The target was an acyl carrier protein from Vallitalea, or possibly one domain of it. The binding site spanned several short helical stretches and neighbouring loops, and the binder was an antibody Fv, numbered sequentially along each chain.

Target: MENMEIEKKVISIVEDYLDDENIEINKESNLRVDTGINSMVLISMILKFEDTFMITIDDDDIPKMITVNDIVTYIGEKLN

Starting design: VH: EVKLQESGPSLVKPSQTLSLTCSVTGDSVTKQFWSWIRQFPGNRLEYMGFVDSDGTSVYNPSLKSRISITRDTSKNQYYLDLNSVTTEDTAVYYCANNNFDYWGQGTTVTVSS VL: DIELTQSPATLSVTPGNSVSISCRASQSVEDDYGVRLLFWYQQKSHESPRLLIKYASIRESGIPSRFSGSGSGTDFTLSINSVETEDLAVYFCQQDLVYPLTFGGGTKLEIK

Predicted starting complex, target first:
Amino acid sequence: MENMEIEKKVISIVEDYLDDENIEINKESNLRVDTGINSMVLISMILKFEDTFMITIDDDDIPKMITVNDIVTYIGEKLN
Amino acid sequence: EVKLQESGPSLVKPSQTLSLTCSVTGDSVTKQFWSWIRQFPGNRLEYMGFVDSDGTSVYNPSLKSRISITRDTSKNQYYLDLNSVTTEDTAVYYCANNNFDYWGQGTTVTVSS
Amino acid sequence: DIELTQSPATLSVTPGNSVSISCRASQSVEDDYGVRLLFWYQQKSHESPRLLIKYASIRESGIPSRFSGSGSGTDFTLSINSVETEDLAVYFCQQDLVYPLTFGGGTKLEIK
Repeated sequence: MENMEIEKKVISIVEDYLDDENIEINKESNLRVDTGINSMVLISMILKFEDTFMITIDDDDIPKMITVNDIVTYIGEKLN
Repeated sequence: EVKLQESGPSLVKPSQTLSLTCSVTGDSVTKQFWSWIRQFPGNRLEYMGFVDSDGTSVYNPSLKSRISITRDTSKNQYYLDLNSVTTEDTAVYYCANNNFDYWGQGTTVTVSS
Repeated sequence: DIELTQSPATLSVTPGNSVSISCRASQSVEDDYGVRLLFWYQQKSHESPRLLIKYASIRESGIPSRFSGSGSGTDFTLSINSVETEDLAVYFCQQDLVYPLTFGGGTKLEIK
């Protein structure tokens, strides 16, 4: 799966968890500052990423996922 | 305005399952994340877990496999089940929304023989 | 889990005076962008907790300006300037950087 396709899916999932449809996100967006996502929403998103990409995300790696690009990079590494 | 109300038994015997209901008004239970929090004698607060907008639940690891949080979208309610209770589970139980800006008034559950 | 330690456990104050409540985290509750995932709650007798301060320093809507929050990293403070009798409560800090969310043990504010 190409990184551009991973990015599109990740952004789509993040947008599904946002209450404010006016928030625009890109791969540099911060999951907390730019979206207002809390730790509960983040954990649920992580579960959705695992299901969508058929991967396992280690709990110890979750704090390293600060931006959308961090997630895209992580998923790309897990798929290759 | 979101309103939450806890209901359930005030007395539960050791080894039984504690079962509580949170009734939500002013929003759909499918539109937010919904939490259970408890407060022990002496004020200590413990976050228990949540059910997300898709109906998936995530629990505090400290409660291990004893806890279950579920929901019923047709009744606009969500539930707490805590198995194998002991006197150490005596607490005030609160339901709360995603941002913790709305809480129920709390329900006192005593675990005693 | 991130442990939050509050001090003092009990604080007694004359109305009109100012107080500070400390919350110390076992590890930083600040992300790499400087967002401080630390929150303060007020709980009056026989009531549920009420959110006062979010992101360490931002007052929730409807909260009087005499309440303020400060701090960074592992050390945070809730300040109440010119305490009023209605401020009698237990105050809790709470972190949201790492799931599960955790609370401090509480600080009881008593009015002399």

Initially, the heavy chain gathered aromatic side chains around target Met40, while the light chain met target Arg32, Ser39 and Ile66. Each candidate was compared with the parent, the best design up to that point. All structures and effects on binding came from structure prediction and are presumably reasonable guesses, but none was measured.

## Candidate 1

The mutations were heavy aspartate 52 to arginine, aspartate 54 to leucine and asparagine 98 to histidine, plus light tyrosine 33 to histidine. The old heavy residues made polar contacts with target Ser44, Lys48 and Asn38 respectively; the tyrosine rested on target Ile66 and Thr67.

Predicted binding was greatly reduced. Heavy Arg52 bonded to target Tyr17 instead, Leu54 found no partner, and His98 kept only its backbone bond. Losing these polar pairings together probably hurt.

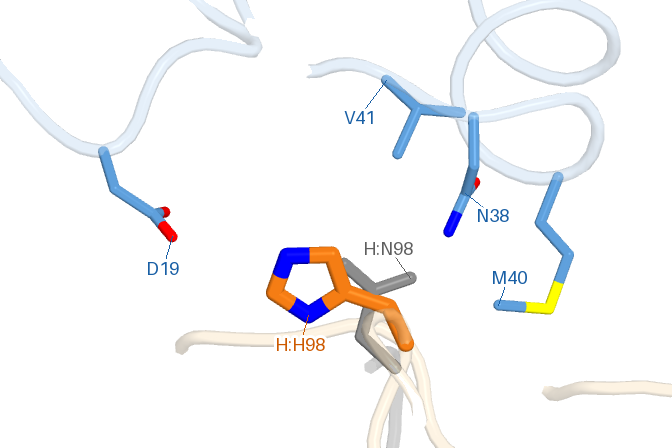
Heavy asparagine 98 to histidine near target Asn38 and Met40, with the old side chain gray, the new orange and the target blue. Here and below, any dashes link polar atoms that lie close in one sampled model; the text follows the consensus of the predictions, so the two can differ.

## Candidate 2

Heavy aspartate 54 to tyrosine replaced the salt-bridge partner of target Lys48. It came with light tyrosine 33 to aspartate, leucine 37 to proline and leucine 101 to isoleucine, previously near target Ile66, Arg32 and Ser39 respectively.

The combination was predicted to be neutral. Heavy Tyr54 reached target Asp16 and Tyr17, and light Asp33 hydrogen-bonded to target Asn30, perhaps offsetting lost packing.

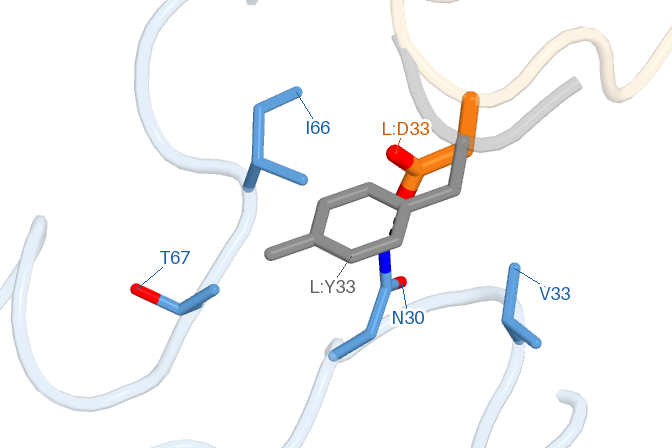
Light tyrosine 33 to aspartate, with target Asn30, Ile66 and Thr67.

## Candidate 3

Light leucine 97 to tyrosine altered a CDR-L3 residue that only grazed target Arg32.

This was a predicted gain, and the candidate became the parent. The ring lay against target Pro63, and light Asp31 gained a hydrogen bond to target Asn30. Aromatic faces pair well with proline, so the longer reach probably helped.

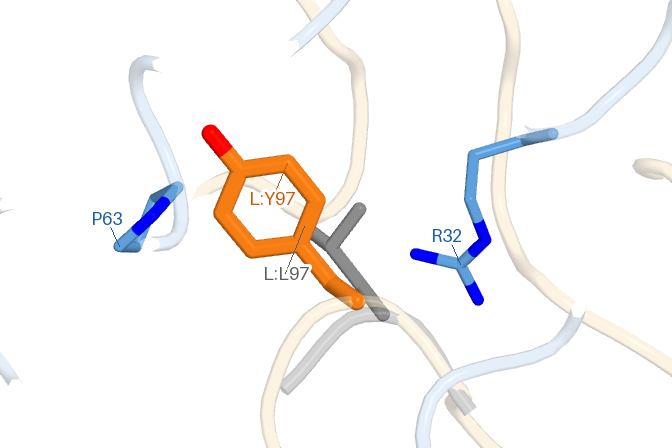
Light leucine 97 to tyrosine, with target Arg32 and Pro63.

## Candidate 4

Heavy aspartate 52 to asparagine and serine 53 to histidine joined light aspartate 31 to asparagine. Heavy Asp52 had bonded to target Ser44, Ser53 had no steady partner, and light Asp31 met target Asn30 and Ile66.

The candidate ranked better and was carried forward. Heavy Asn52 kept its bond, while His53 bonded to target Asp16 and leaned on Tyr17. Light Asn31 retained only Ile66. Shedding negative charge may have suited this acidic target, though no mutation was isolated.

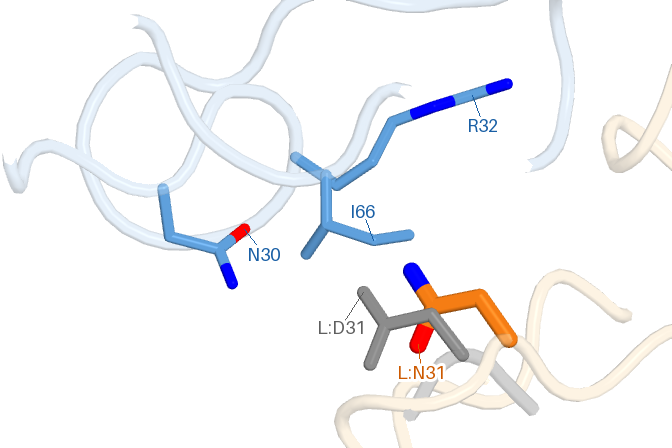
Light aspartate 31 to asparagine, with target Asn30, Arg32 and Ile66.

## Candidate 5

This candidate combined heavy histidine 53 to phenylalanine and asparagine 98 to glycine with light asparagine 31 to aspartate and valine 35 to isoleucine. The heavy residues had bonded to target Asp16 and Asn38; the light ones lay by target Ile66 and Val33.

It was predicted to bind worse. Light Ile35 sat closer to Val33, but neither phenylalanine nor glycine offers side-chain hydrogen bonds, and those losses plausibly dominated.

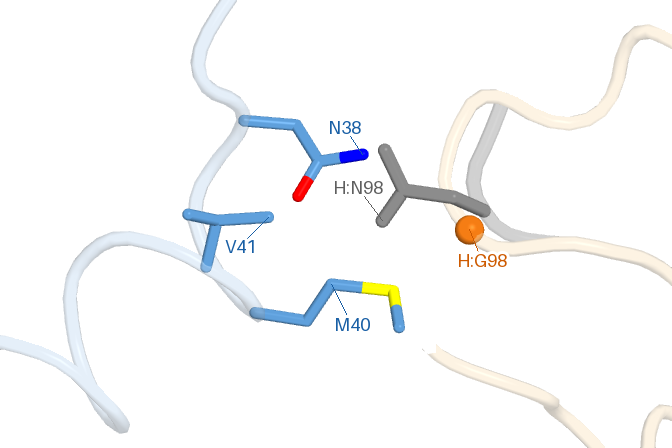
Heavy asparagine 98 to glycine, with target Asn38, Met40 and Val41.

## Candidate 6

Heavy valine 58 to isoleucine enlarged a CDR-H2 side chain resting on target Ile43.

Predicted binding was essentially unchanged, so the parent stayed. The isoleucine also reached target Ser44 and Leu47, but this extra contact apparently added little.

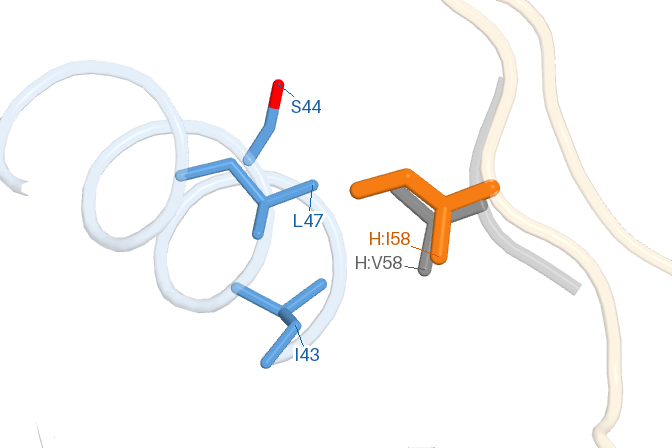
Heavy valine 58 to isoleucine, with target Ile43, Ser44 and Leu47.

## Candidate 7

Heavy asparagine 52 to aspartate and phenylalanine 100 to leucine accompanied light tyrosine 97 to leucine and leucine 101 to valine. The old residues respectively bonded to target Ser44, covered Met40, engaged Arg32 and Pro63, and brushed Ser39 and Met40.

The result was a predicted loss. The heavy replacements kept their partners, but the Pro63 contact vanished, and heavy Asp54 lay near the like-charged target Asp16. Undoing candidate 3 likely contributed.

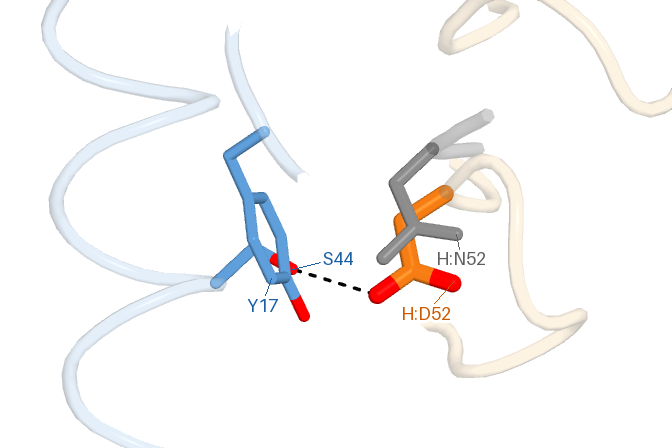
Heavy asparagine 52 to aspartate, with target Tyr17 and Ser44.

## Candidate 8

Here heavy threonine 56 to isoleucine and asparagine 98 to glycine joined light tyrosine 99 to phenylalanine. The threonine had no stable contact, the asparagine bonded to target Asn38, and the tyrosine covered target Ser39, Met40 and Ile43.

This set ranked worse. Heavy Ile56 remained unpartnered, and light Phe99 lost Ser39. As in candidate 5, heavy Gly98 sacrificed the side-chain bond to Asn38, a possible shared cause.

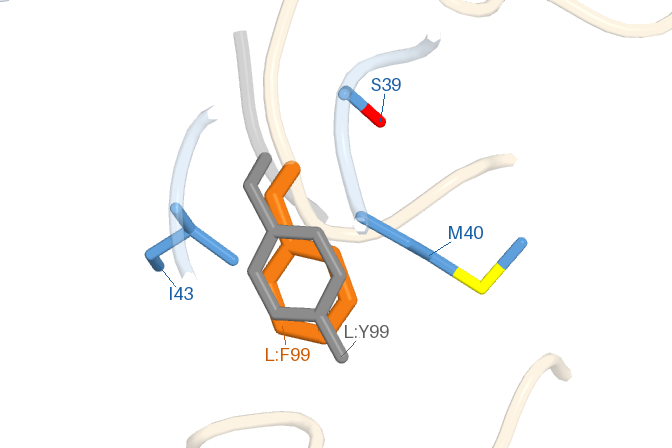
Light tyrosine 99 to phenylalanine, with target Ser39, Met40 and Ile43.

## Candidate 9

Heavy phenylalanine 50 to tyrosine changed a ring covering target Met40, Ile43 and Ser44. Light tyrosine 33 to glutamate and leucine 101 to arginine changed residues beside target Asn30 and Met40, respectively.

The predicted loss was large, despite new hydrogen bonds from heavy Tyr50 and light Glu33. Light Arg101 met target Asn38, while heavy Phe100 left Met40 and Val58 left Ile43. A charge beside that hydrophobic patch may have disrupted it.

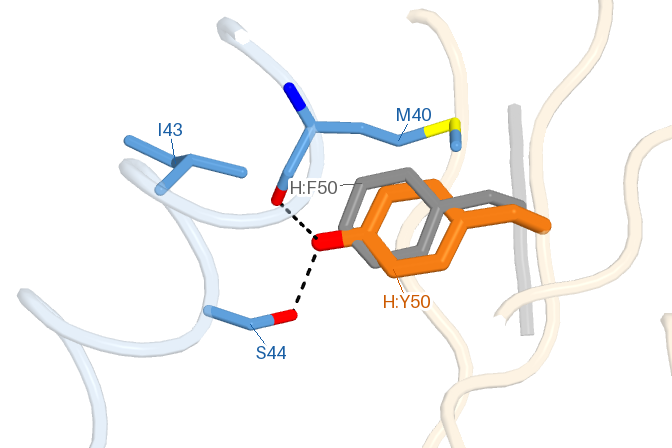
Heavy phenylalanine 50 to tyrosine, with target Met40, Ile43 and Ser44.

## Candidate 10

Light glutamate 60 to methionine altered a CDR-L2 position without steady target contact.

The mutation was predicted to be neutral. Methionine found no partner either, presumably being too distant.

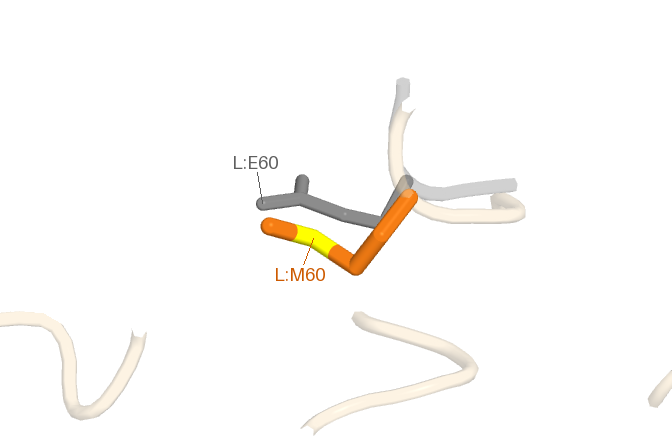
Light glutamate 60 to methionine, with no target residue close enough to draw.

## Candidate 11

Heavy phenylalanine 33 to tryptophan and asparagine 52 to lysine came with light aspartate 96 to histidine and tyrosine 99 to glutamine. Both old rings touched target Met40, the asparagine bonded to Ser44, and the aspartate paired with Arg32 and Ser39.

The candidate ranked far worse, and the model could not place it reliably. Disturbing the hydrophobic centre and a salt bridge together was plausibly too much.

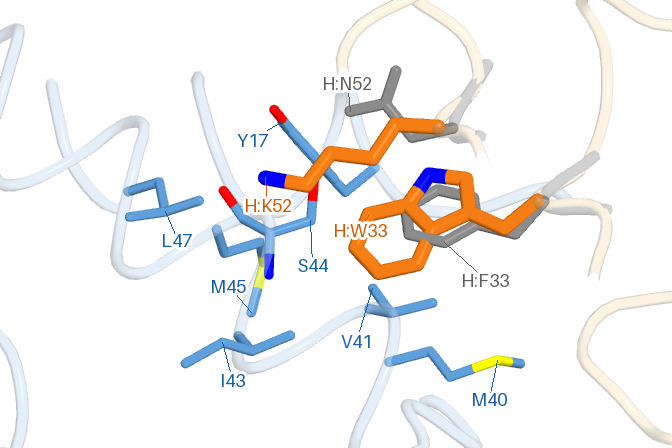
Heavy phenylalanine 33 to tryptophan and asparagine 52 to lysine, laid onto the earlier pose near target Tyr17, Met40 and Ser44.

## Candidate 12

The mutations were heavy phenylalanine 50 to arginine and asparagine 98 to tryptophan, plus light tyrosine 33 to threonine. Their former partners included target Met40, Asn38 and Asn30 respectively.

Predicted binding fell sharply, and no dependable arrangement emerged. Arginine may have been ill suited to the hydrophobic patch, and tryptophan too bulky beside Asn38.

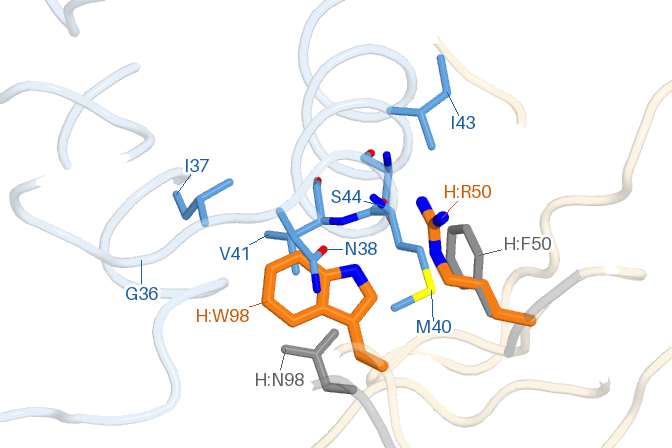
Heavy asparagine 98 to tryptophan and phenylalanine 50 to arginine, laid onto the earlier pose near target Asn38, Met40 and Ile43.

## Candidate 13

Heavy valine 58 to isoleucine was combined with light valine 35 to aspartate, tyrosine 99 to phenylalanine and leucine 101 to valine. Heavy Val58 touched target Ile43, and light Val35 skimmed target Arg32 and Val33. Light Tyr99 and Leu101 lay by target Ser39 and Met40.

The set was predicted to be beneficial and became the parent. Light Asp35 hydrogen-bonded to target Asn30, light Tyr55 settled on Val33, and heavy Ile58 again reached Leu47. The aspartate was a plausible contributor, since the other mutations had appeared only in neutral or worse candidates, but it was never tested alone.

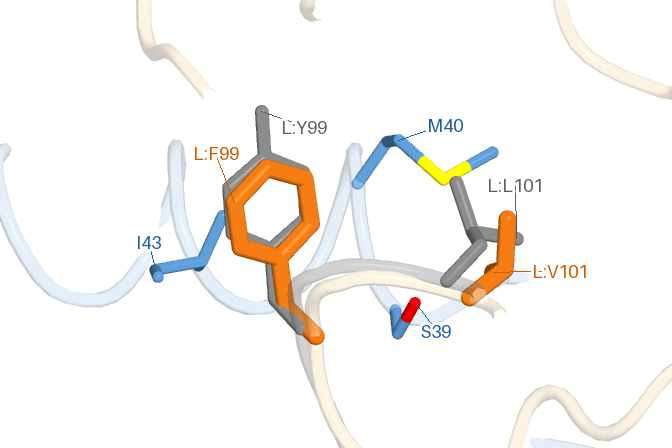
Light tyrosine 99 to phenylalanine and leucine 101 to valine, with target Ser39, Met40 and Ile43.

## Candidate 14

The light chain received tyrosine 33 to valine, aspartate 35 to serine, tyrosine 55 to tryptophan and aspartate 96 to arginine. These residues had engaged target Ile66, Asn30, Val33 and Arg32 respectively.

The candidate was predicted to bind much worse. All those pairings disappeared, and light Arg96 held target Ser39 only through its backbone. Reversing the charge opposite Arg32 was probably especially costly.

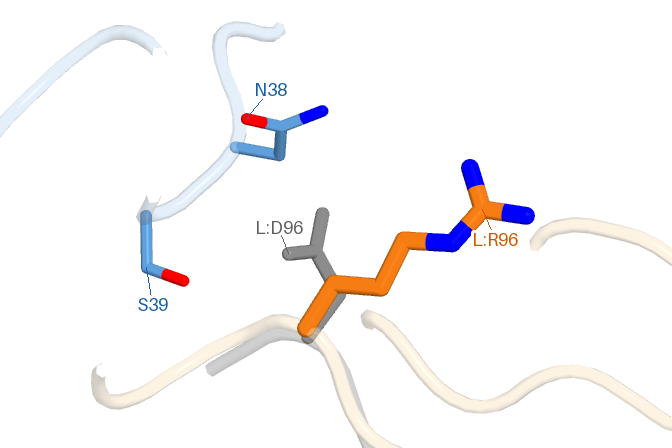
Light aspartate 96 to arginine near target Asn38 and Ser39, with the old binder laid onto the new pose.

## Candidate 15

Heavy phenylalanine 33 to proline removed a CDR-H1 ring lying against target Tyr17, Met40, Val41 and Ser44.

It ranked about level with the parent, which was retained. Proline only brushed Val41, so the contacts did not explain this tolerance.

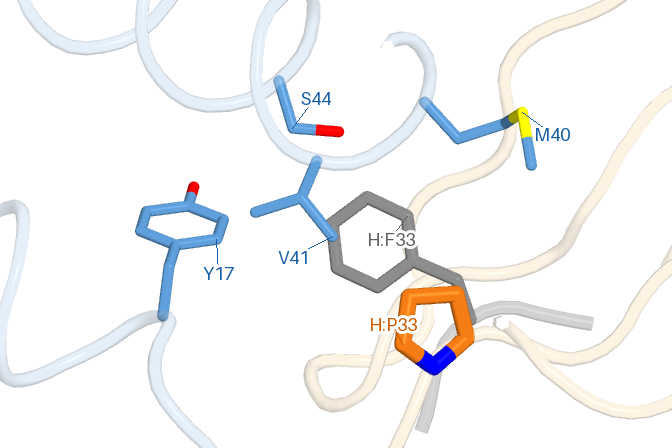
Heavy phenylalanine 33 to proline, with target Tyr17, Met40, Val41 and Ser44.

## What the target wanted

Candidate 13 was the best overall, with a confidently modelled interface and predicted binding far better than the start. It carried heavy Asn52, His53 and Ile58, and light Asn31, Asp35, Tyr97, Phe99 and Val101.

Final design: VH: EVKLQESGPSLVKPSQTLSLTCSVTGDSVTKQFWSWIRQFPGNRLEYMGFVNHDGTSIYNPSLKSRISITRDTSKNQYYLDLNSVTTEDTAVYYCANNNFDYWGQGTTVTVSS VL: DIELTQSPATLSVTPGNSVSISCRASQSVENDYGDRLLFWYQQKSHESPRLLIKYASIRESGIPSRFSGSGSGTDFTLSINSVETEDLAVYFCQQDYVFPVTFGGGTKLEIK

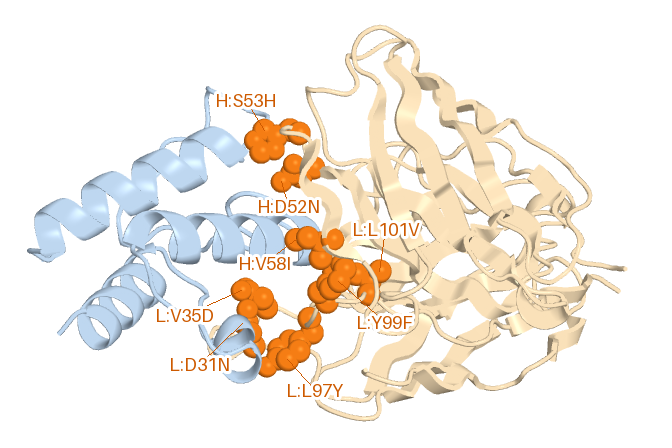
The final complex, with the target pale blue, the binder pale orange and side chains differing from the start as orange spheres.

The predictions favored hydrophobic cover for target Met40 and Ile43, supplied by heavy Phe50, Ile58 and Phe100 and light Phe99, although the nearby ring at heavy 33 appeared dispensable. Around that centre, they favored an acid at light 96 for target Arg32 and Ser39, and asparagine at heavy 98 for target Asn38.

At the edges, the clearest evidence supported tyrosine at light 97 against target Pro63. Heavy Asn52 by target Ser44, heavy His53 by Tyr17 and light Asp35 by Asn30 had support only in combinations. Also judging from combinations, the predictions argued against positive charge beside the Met40 patch or opposite Arg32, and against giving up the side-chain hydrogen bond to Asn38.